Biochemist: How does the starting nanobody sit on its target, the copper chaperone CopZ from an unclassified Chloroflexota bacterium?

Target: MSATSPTEETVRFPVRGMTCGSCVNRIMRAVGRIDGVTKVRVDLVGETTTVRREPALVSNAVLAAAVAEAGYDADLDAAEVIARGVDRSLLDRILGRS

Starting nanobody: QVQLVESGGGLVQAGGSLRLSCAASGSILDFDVMGWYRQAPGKQRELVAVINTEGITKYADSVEGRSTISSDNAKNTVYLQLSSLKPEDTAVYYCNAMEVYIGPGLEIEMYWGQGTQVTVSS

Here is the predicted structure of the unmutated complex.
């Protein structure tokens, strides 16, 4: 299993206006077609979207514009970079080993 | 929707070898950890082997030294080679993939295959 690109990062941000299941598909489609986005997860209950992107290609403004085009309101001022990557220490913790 | 499909299980004599395969419907590069678990009748599901994105592996003590986990990113497939098989290795073997999100706490999204039966006769 290869590591992700070192320039990629995962960002999570609130999205307002997601009131139905079809919201997931609309946001995934709108954001997923952006050059430099490799993964989109939409959490309808948690009212967030999580995006793996190349930040040199995809700015927060580009993400916000795509979500707005889909009909929803992304709060990129509240965006958080979500750490990814499981090293040996974390792997031991997940598996319950010391 | 990610699907994990195991193959390579079957009946084998003690001392034999098997190679299990887990094919993902999408890119395995999307996962932080992939691996294999097994469940024998009347027992809890237990770890067999895992591999992370940097190639770091962990093995259950019961299979260390006689198992190898590996991946082929081009084929979106993870393999488990088992050798020197024993009757106690008899179980359903499940492929597992994890997406791990590190925020205030850990959020883990797990994906499981349907399982493949391995039966080791004495």

Structural biologist: Every structure and binding outcome here is a computational prediction, not a measurement. Numbering runs sequentially along each chain, with no antibody scheme. The nanobody's CDR loops cover target Val86 and the hydrophobic helix face of Leu90, Leu91, Ile94 and Leu95. Acidic residues in CDR1 and CDR3 pair with target Arg12, Lys39, Arg41, Arg52 and Arg84. Each mutant is compared with its parent, the best nanobody so far.

Biochemist: What about Val33 to Ala with Val100 to Phe?

Structural biologist: Val33 in CDR1 touches target Val86 and Leu91; Val100 in CDR3 touches target Val86 and Ile94. The mutant ranks far lower, with no reliable placement. Either a cavity or crowding could be responsible.

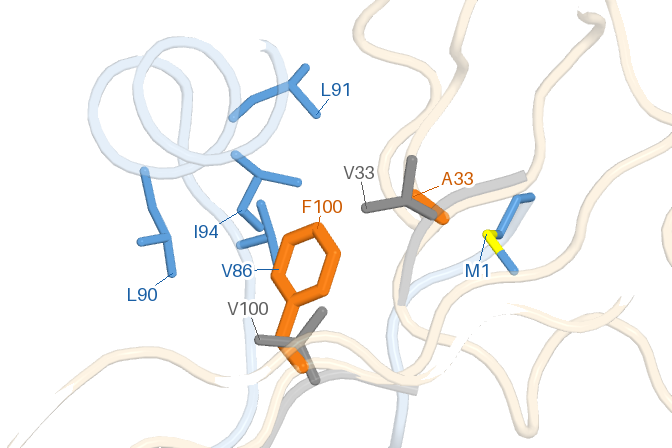
Val33 to Ala and Val100 to Phe on the parent's pose near target Val86, Leu91 and Ile94, with old side chains gray, new ones orange and target residues blue. Here and below, any dashes link polar atoms that lie close in one sampled model; the text goes by what most predictions agree on, which may be fewer bonds.

Biochemist: And Ile102 to Arg with Glu109 to Tyr?

Structural biologist: In CDR3, Ile102 lies against target Ala83 and Leu90, and Glu109 pairs with target Arg41. Predicted affinity rises, making this the parent. Arg102 keeps those contacts and adds hydrogen bonds to the target backbone at Arg84 and Gly85. Tyr109 rests against target Arg41, which now hydrogen-bonds to nanobody Tyr111. Either mutation could supply the gain.

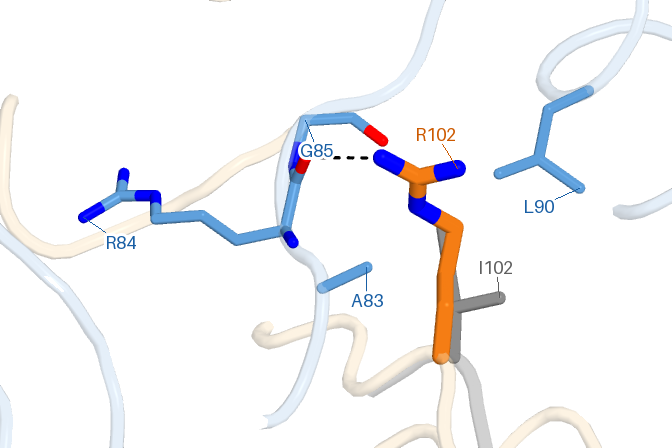
Ile102 to Arg beside target Ala83, Arg84, Gly85 and Leu90.

Biochemist: What do Tyr101 to Asp and Arg102 to Ser do?

Structural biologist: Tyr101 covers target Thr10, Thr50 and Ile82, while Arg102 holds the target's Ala83 loop. Predicted affinity falls steeply, and no dependable pose emerges. Short polar side chains probably leave those surfaces uncovered.

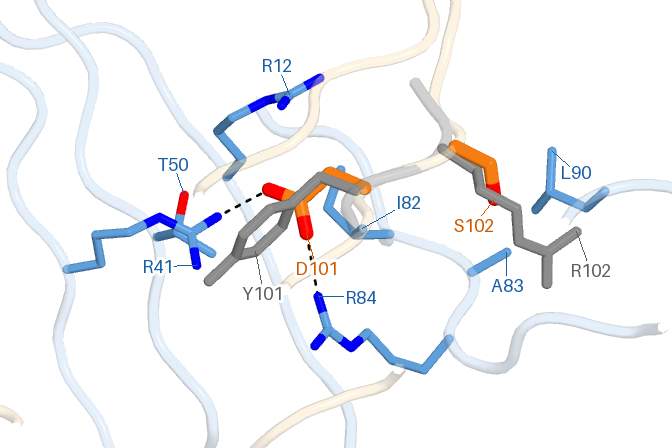
Tyr101 to Asp and Arg102 to Ser near target Thr50, Ile82 and Ala83.

Biochemist: Val100 to Ile with Arg102 to Glu?

Structural biologist: Val100 sits against target Val86 and Ile94, near Arg102's hold on the loop. This mutant is predicted to bind much worse, its placement uncertain. Glutamate cannot donate arginine's hydrogen bonds, and isoleucine may be too large.

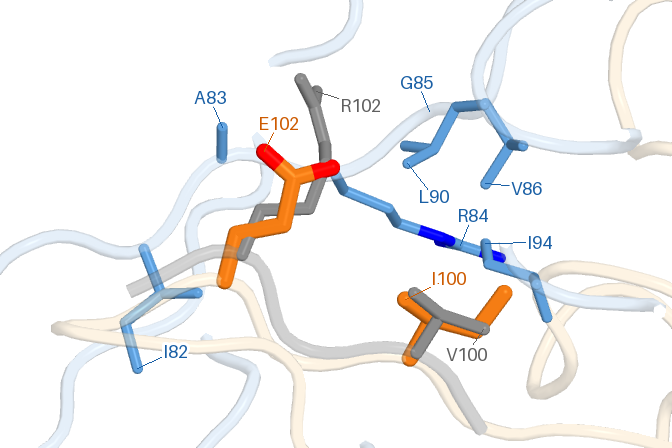
Val100 to Ile and Arg102 to Glu near target Gly85, Val86 and Ile94.

Biochemist: How about Lys58 to His with Val100 to Tyr?

Structural biologist: Lys58 in CDR2 pairs with target Asp92 and touches Leu95; Val100 meets target Val86 and Ile94. Predicted affinity decreases sharply, without a trustworthy pose. Tyrosine's bulk or a lost salt bridge could explain it.

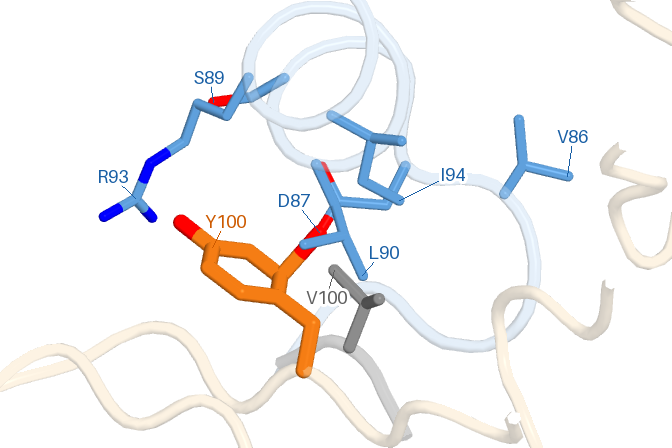
Val100 to Tyr near target Val86, Leu90 and Ile94.

Biochemist: Asp32 to Leu alone?

Structural biologist: Asp32 in CDR1 forms a salt bridge with target Arg84 and touches Val86. The mutation is predicted to weaken binding greatly, and the pose is unresolved. Leucine is similarly shaped but nonpolar, suggesting that the carboxylate matters.

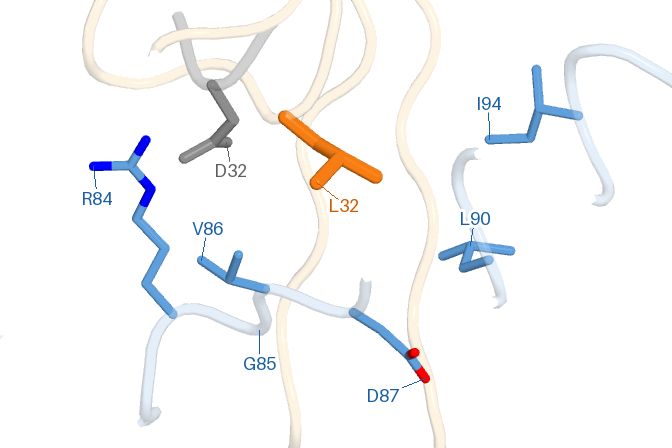
Asp32 to Leu beside target Arg84, Gly85 and Val86.

Biochemist: What about Arg102 to Ile, Tyr109 to Glu and Met110 to Asn?

Structural biologist: Arg102 holds the target loop, Tyr109 touches target Arg41, and Met110 has no lasting contact. The mutant ranks lower. Glu109 regains its salt bridge, but the hydrogen bonds from nanobody positions 102 and 111 disappear, and Asn110 has no stable partner. Undoing the earlier pair is the likely cost.

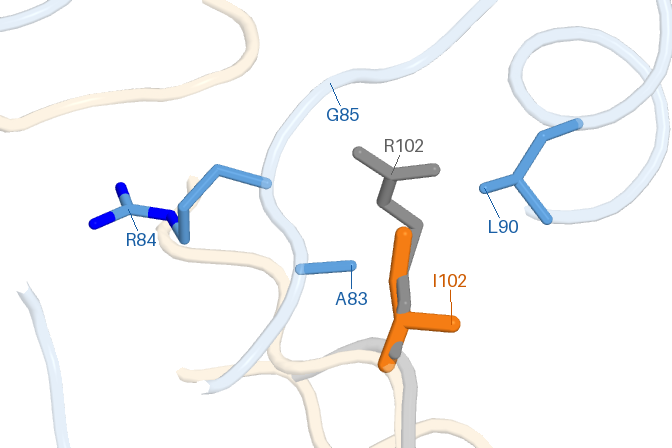
Arg102 to Ile beside target Ala83, Arg84, Gly85 and Leu90.

Biochemist: Val50 to Met with Arg102 to Trp?

Structural biologist: Val50 in CDR2 touches target Leu91 and Leu95; Arg102 bonds to the target loop's backbone. Predicted affinity falls a long way. Met50 retains both leucines, and Trp102 keeps most loop contacts but not the bond to target Arg84. Nanobody Asp32 and Val100 lose some packing, so the added bulk may displace neighbors.

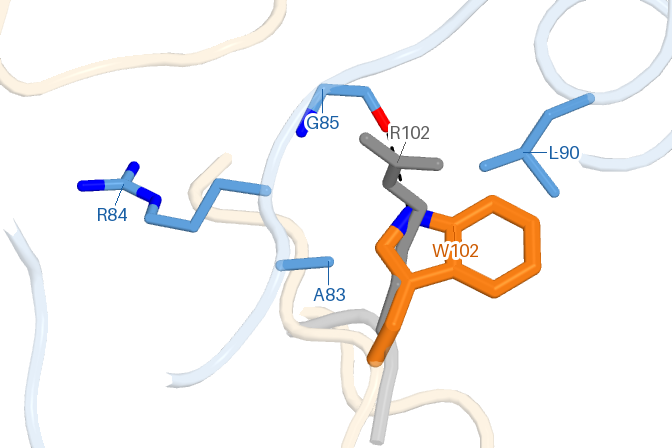
Arg102 to Trp beside target Ala83, Arg84, Gly85 and Leu90.

Biochemist: And Glu99 to Asp with Val100 to Phe?

Structural biologist: Glu99 bridges target Lys39 and Arg41; Val100 touches target Val86 and Ile94. The pair ranks far lower and cannot be placed reliably. Aspartate may fall short, and position 100 again seems cramped, though no mutant isolates it.

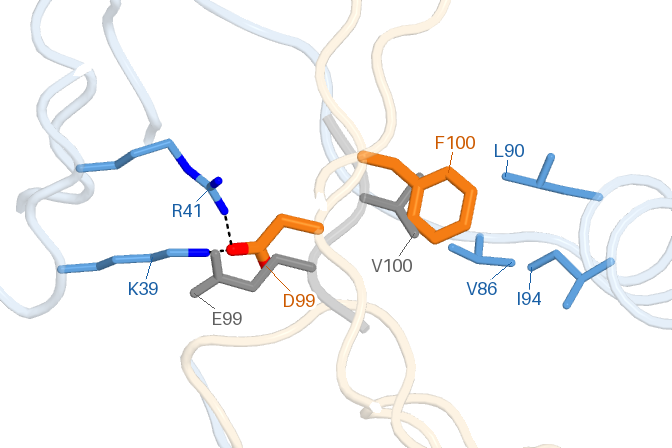
Glu99 to Asp and Val100 to Phe near target Lys39, Arg41, Val86 and Ile94.

Biochemist: Glu107 to Asp with Tyr109 to Glu?

Structural biologist: Glu107 pairs with target Arg12, close to the like-charged Asp43, and Tyr109 leans on target Arg41. Predicted affinity decreases. Asp107 keeps target Arg12, and both new acids engage Arg41, which loses nanobody Glu99 and Tyr111. The new salt bridges may merely displace better interactions.

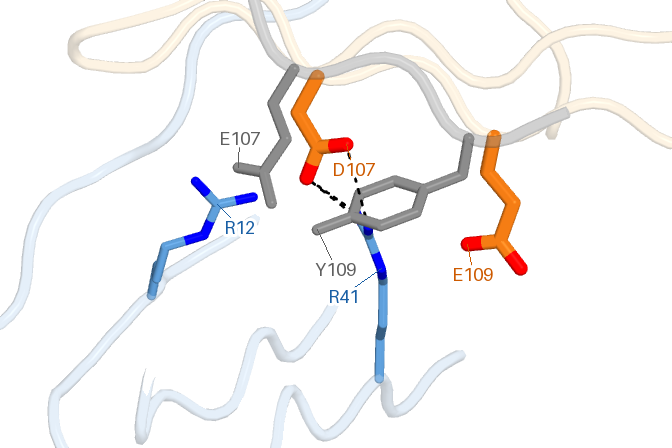
Glu107 to Asp and Tyr109 to Glu beside target Arg12 and Arg41.

Biochemist: What does Ile28 to Val do?

Structural biologist: Ile28 in CDR1 has no consistent target contact. The mutant is predicted to bind better and becomes the parent. Val28 touches target Lys39, nanobody Asp30 gains a salt bridge to target Arg84, and nanobody Met34 meets target Met1. The smaller side chain may let CDR1 settle closer.

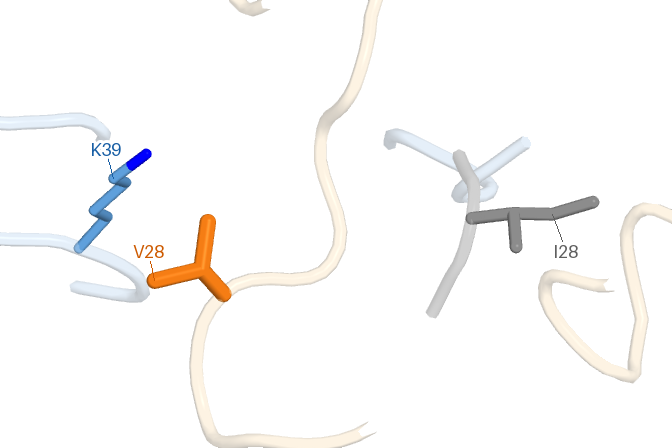
Ile28 to Val beside target Lys39, with the old nanobody laid onto the new pose.

Biochemist: Asp30 to Arg with Tyr59 to Phe?

Structural biologist: Asp30 pairs with target Lys39, Arg52 and Arg84; Tyr59 in CDR2 grazes target Ser98. Predicted affinity falls sharply. Arg30 loses those salt bridges and sits beside target Arg84, while Phe59 has no lasting contact. Charge repulsion is the likelier cause.

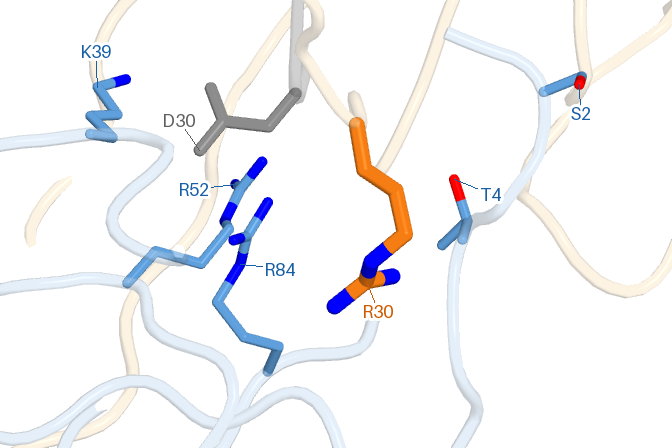
Asp30 to Arg near target Lys39, Arg52 and Arg84.

Biochemist: How about Asp30 to His with Glu99 to Gln?

Structural biologist: Between them, these acids engage target Lys39, Arg41, Arg52 and Arg84. The mutant is predicted to bind far worse, with no credible pose. Neutralizing both probably removes much of the attraction to this basic patch.

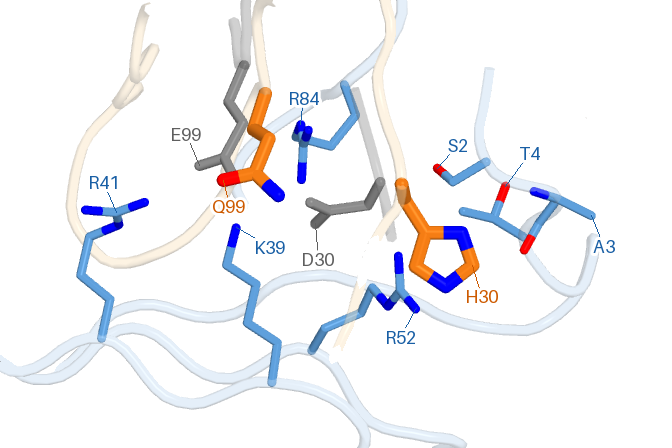
Asp30 to His and Glu99 to Gln on the parent's pose near target Lys39, Arg41, Arg52 and Arg84.

Biochemist: Tyr59 to Ser with Arg102 to Thr?

Structural biologist: Tyr59 brushes target Ser98; Arg102 spans target Ala83 to Gly85 and reaches Leu90. This ranks much lower. Ser59 has no stable partner, and Thr102 bonds only to target Ala83, apparently too short to span the loop.

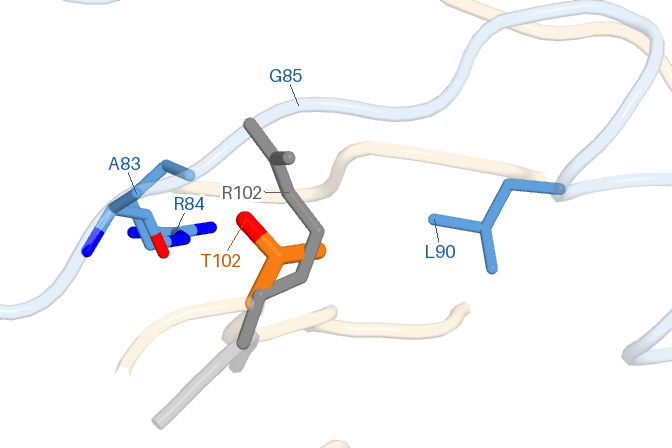
Arg102 to Thr beside target Ala83, Arg84, Gly85 and Leu90.

Biochemist: And Lys58 to Glu?

Structural biologist: Lys58 pairs with target Asp92 and touches Leu95. Reversing its charge is predicted to weaken binding greatly. The pose shifts, bringing Glu58 against target Leu90 and Ile94 and into a salt bridge with Arg93. Repulsion from target Asp92 may drive the move.

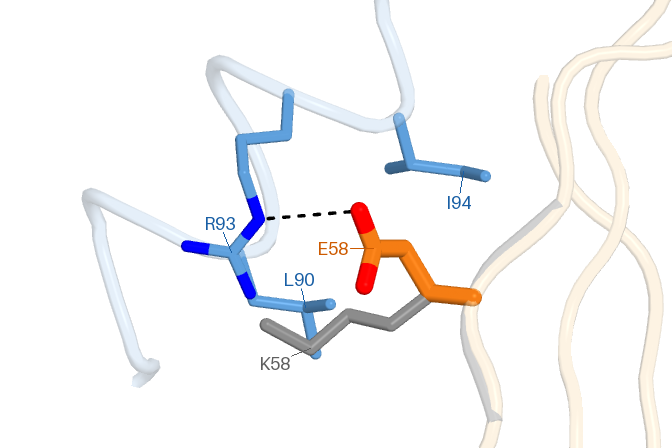
Lys58 to Glu near target Leu90, Arg93 and Ile94, with the old nanobody laid onto the new pose.

Biochemist: What about Lys58 to Glu, Tyr59 to Phe and Pro104 to Ser?

Structural biologist: Lys58 meets target Asp92 and Leu95, while Tyr59 and CDR3's Pro104 skim target Ser98 and Glu80, respectively. Predicted affinity increases, and all three carry forward. Glu58 pairs with target Arg88 and touches Leu91 and Leu95, though Asp92 remains close. Phe59 and Ser104 make backbone hydrogen bonds to target Arg97 and Glu80. Since Glu58 alone ranks far lower, one or both companions presumably help accommodate it.

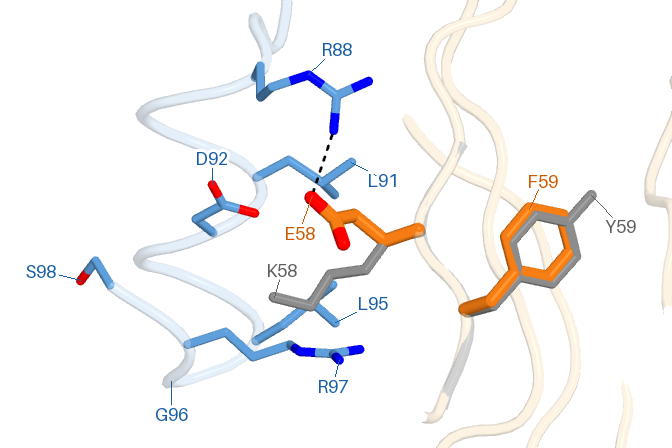
Lys58 to Glu and Tyr59 to Phe near target Arg88, Asp92, Leu95 and Arg97.

Biochemist: Asp30 to Gly, Gly103 to Ser and Tyr111 to Leu?

Structural biologist: Asp30 engages the basic patch, Gly103 grazes target Glu80 and Ile82, and Tyr111 bonds to target Arg41. The mutant is predicted to bind much worse. Gly30 and Ser103 make only faint contacts, and Leu111 none that persist. The lost salt bridges and hydrogen bonds probably explain it.

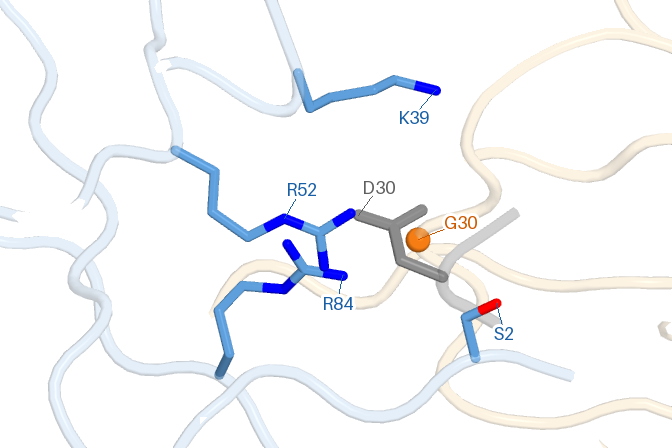
Asp30 to Gly near target Lys39, Arg52 and Arg84.

Biochemist: How about Val28 to Phe, Asp30 to Ala and Asn52 to Phe?

Structural biologist: Val28 touches target Lys39, Asp30 engages the basic patch, and Asn52 in CDR2 bonds to target Val86's backbone. Predicted affinity decreases steeply. Phe28 loses contact, and Ala30 keeps only its backbone bond to target Arg84. Phe52 covers target Val86 to Arg88 and Leu91, but that packing seemingly cannot replace the lost polar interactions.

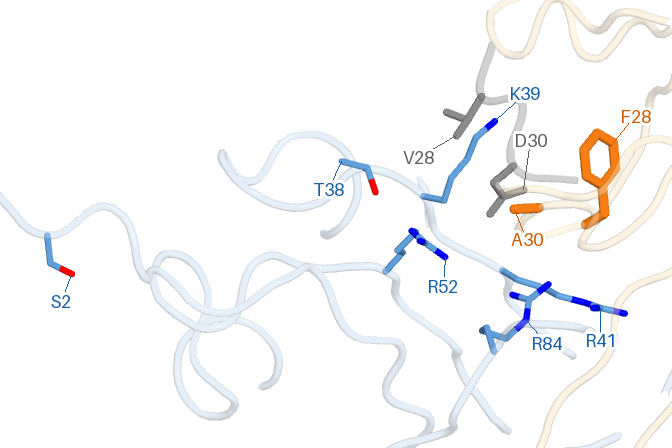
Val28 to Phe and Asp30 to Ala near target Lys39, Arg52 and Arg84.

Biochemist: Which design ranks highest overall?

Structural biologist: The one combining Ile28 to Val, Lys58 to Glu, Tyr59 to Phe, Ile102 to Arg, Pro104 to Ser and Glu109 to Tyr. It ranks far higher than the start, with a confidently predicted interface.

Final nanobody: QVQLVESGGGLVQAGGSLRLSCAASGSVLDFDVMGWYRQAPGKQRELVAVINTEGITEFADSVEGRSTISSDNAKNTVYLQLSSLKPEDTAVYYCNAMEVYRGSGLEIYMYWGQGTQVTVSS

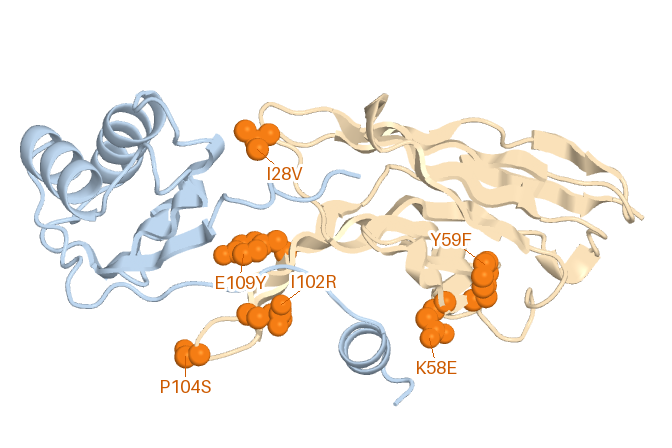
The final complex, with the target pale blue, the nanobody pale orange and side chains that differ from the start as orange spheres.

Biochemist: So what does this target want from a binder?

Structural biologist: The predictions favor acids at nanobody positions 30, 32 and 99, facing target Lys39, Arg41, Arg52 and Arg84. They favor arginine at 102, long enough to hydrogen-bond along the target loop, and compact valines at 28, 33, 50 and 100, the last three covering target Val86 and the hydrophobic helix face. Nanobody Tyr109 and Tyr111 appear to suit target Arg41, while Glu58 is favored only in the company of Phe59 and Ser104.

They disfavor neutralizing or reversing the key acids, enlarging those valines, replacing Arg102, or crowding more acids around target Arg41. Only positions 28, 32 and 58 are mutated alone, so the other preferences are inferences from combined mutations.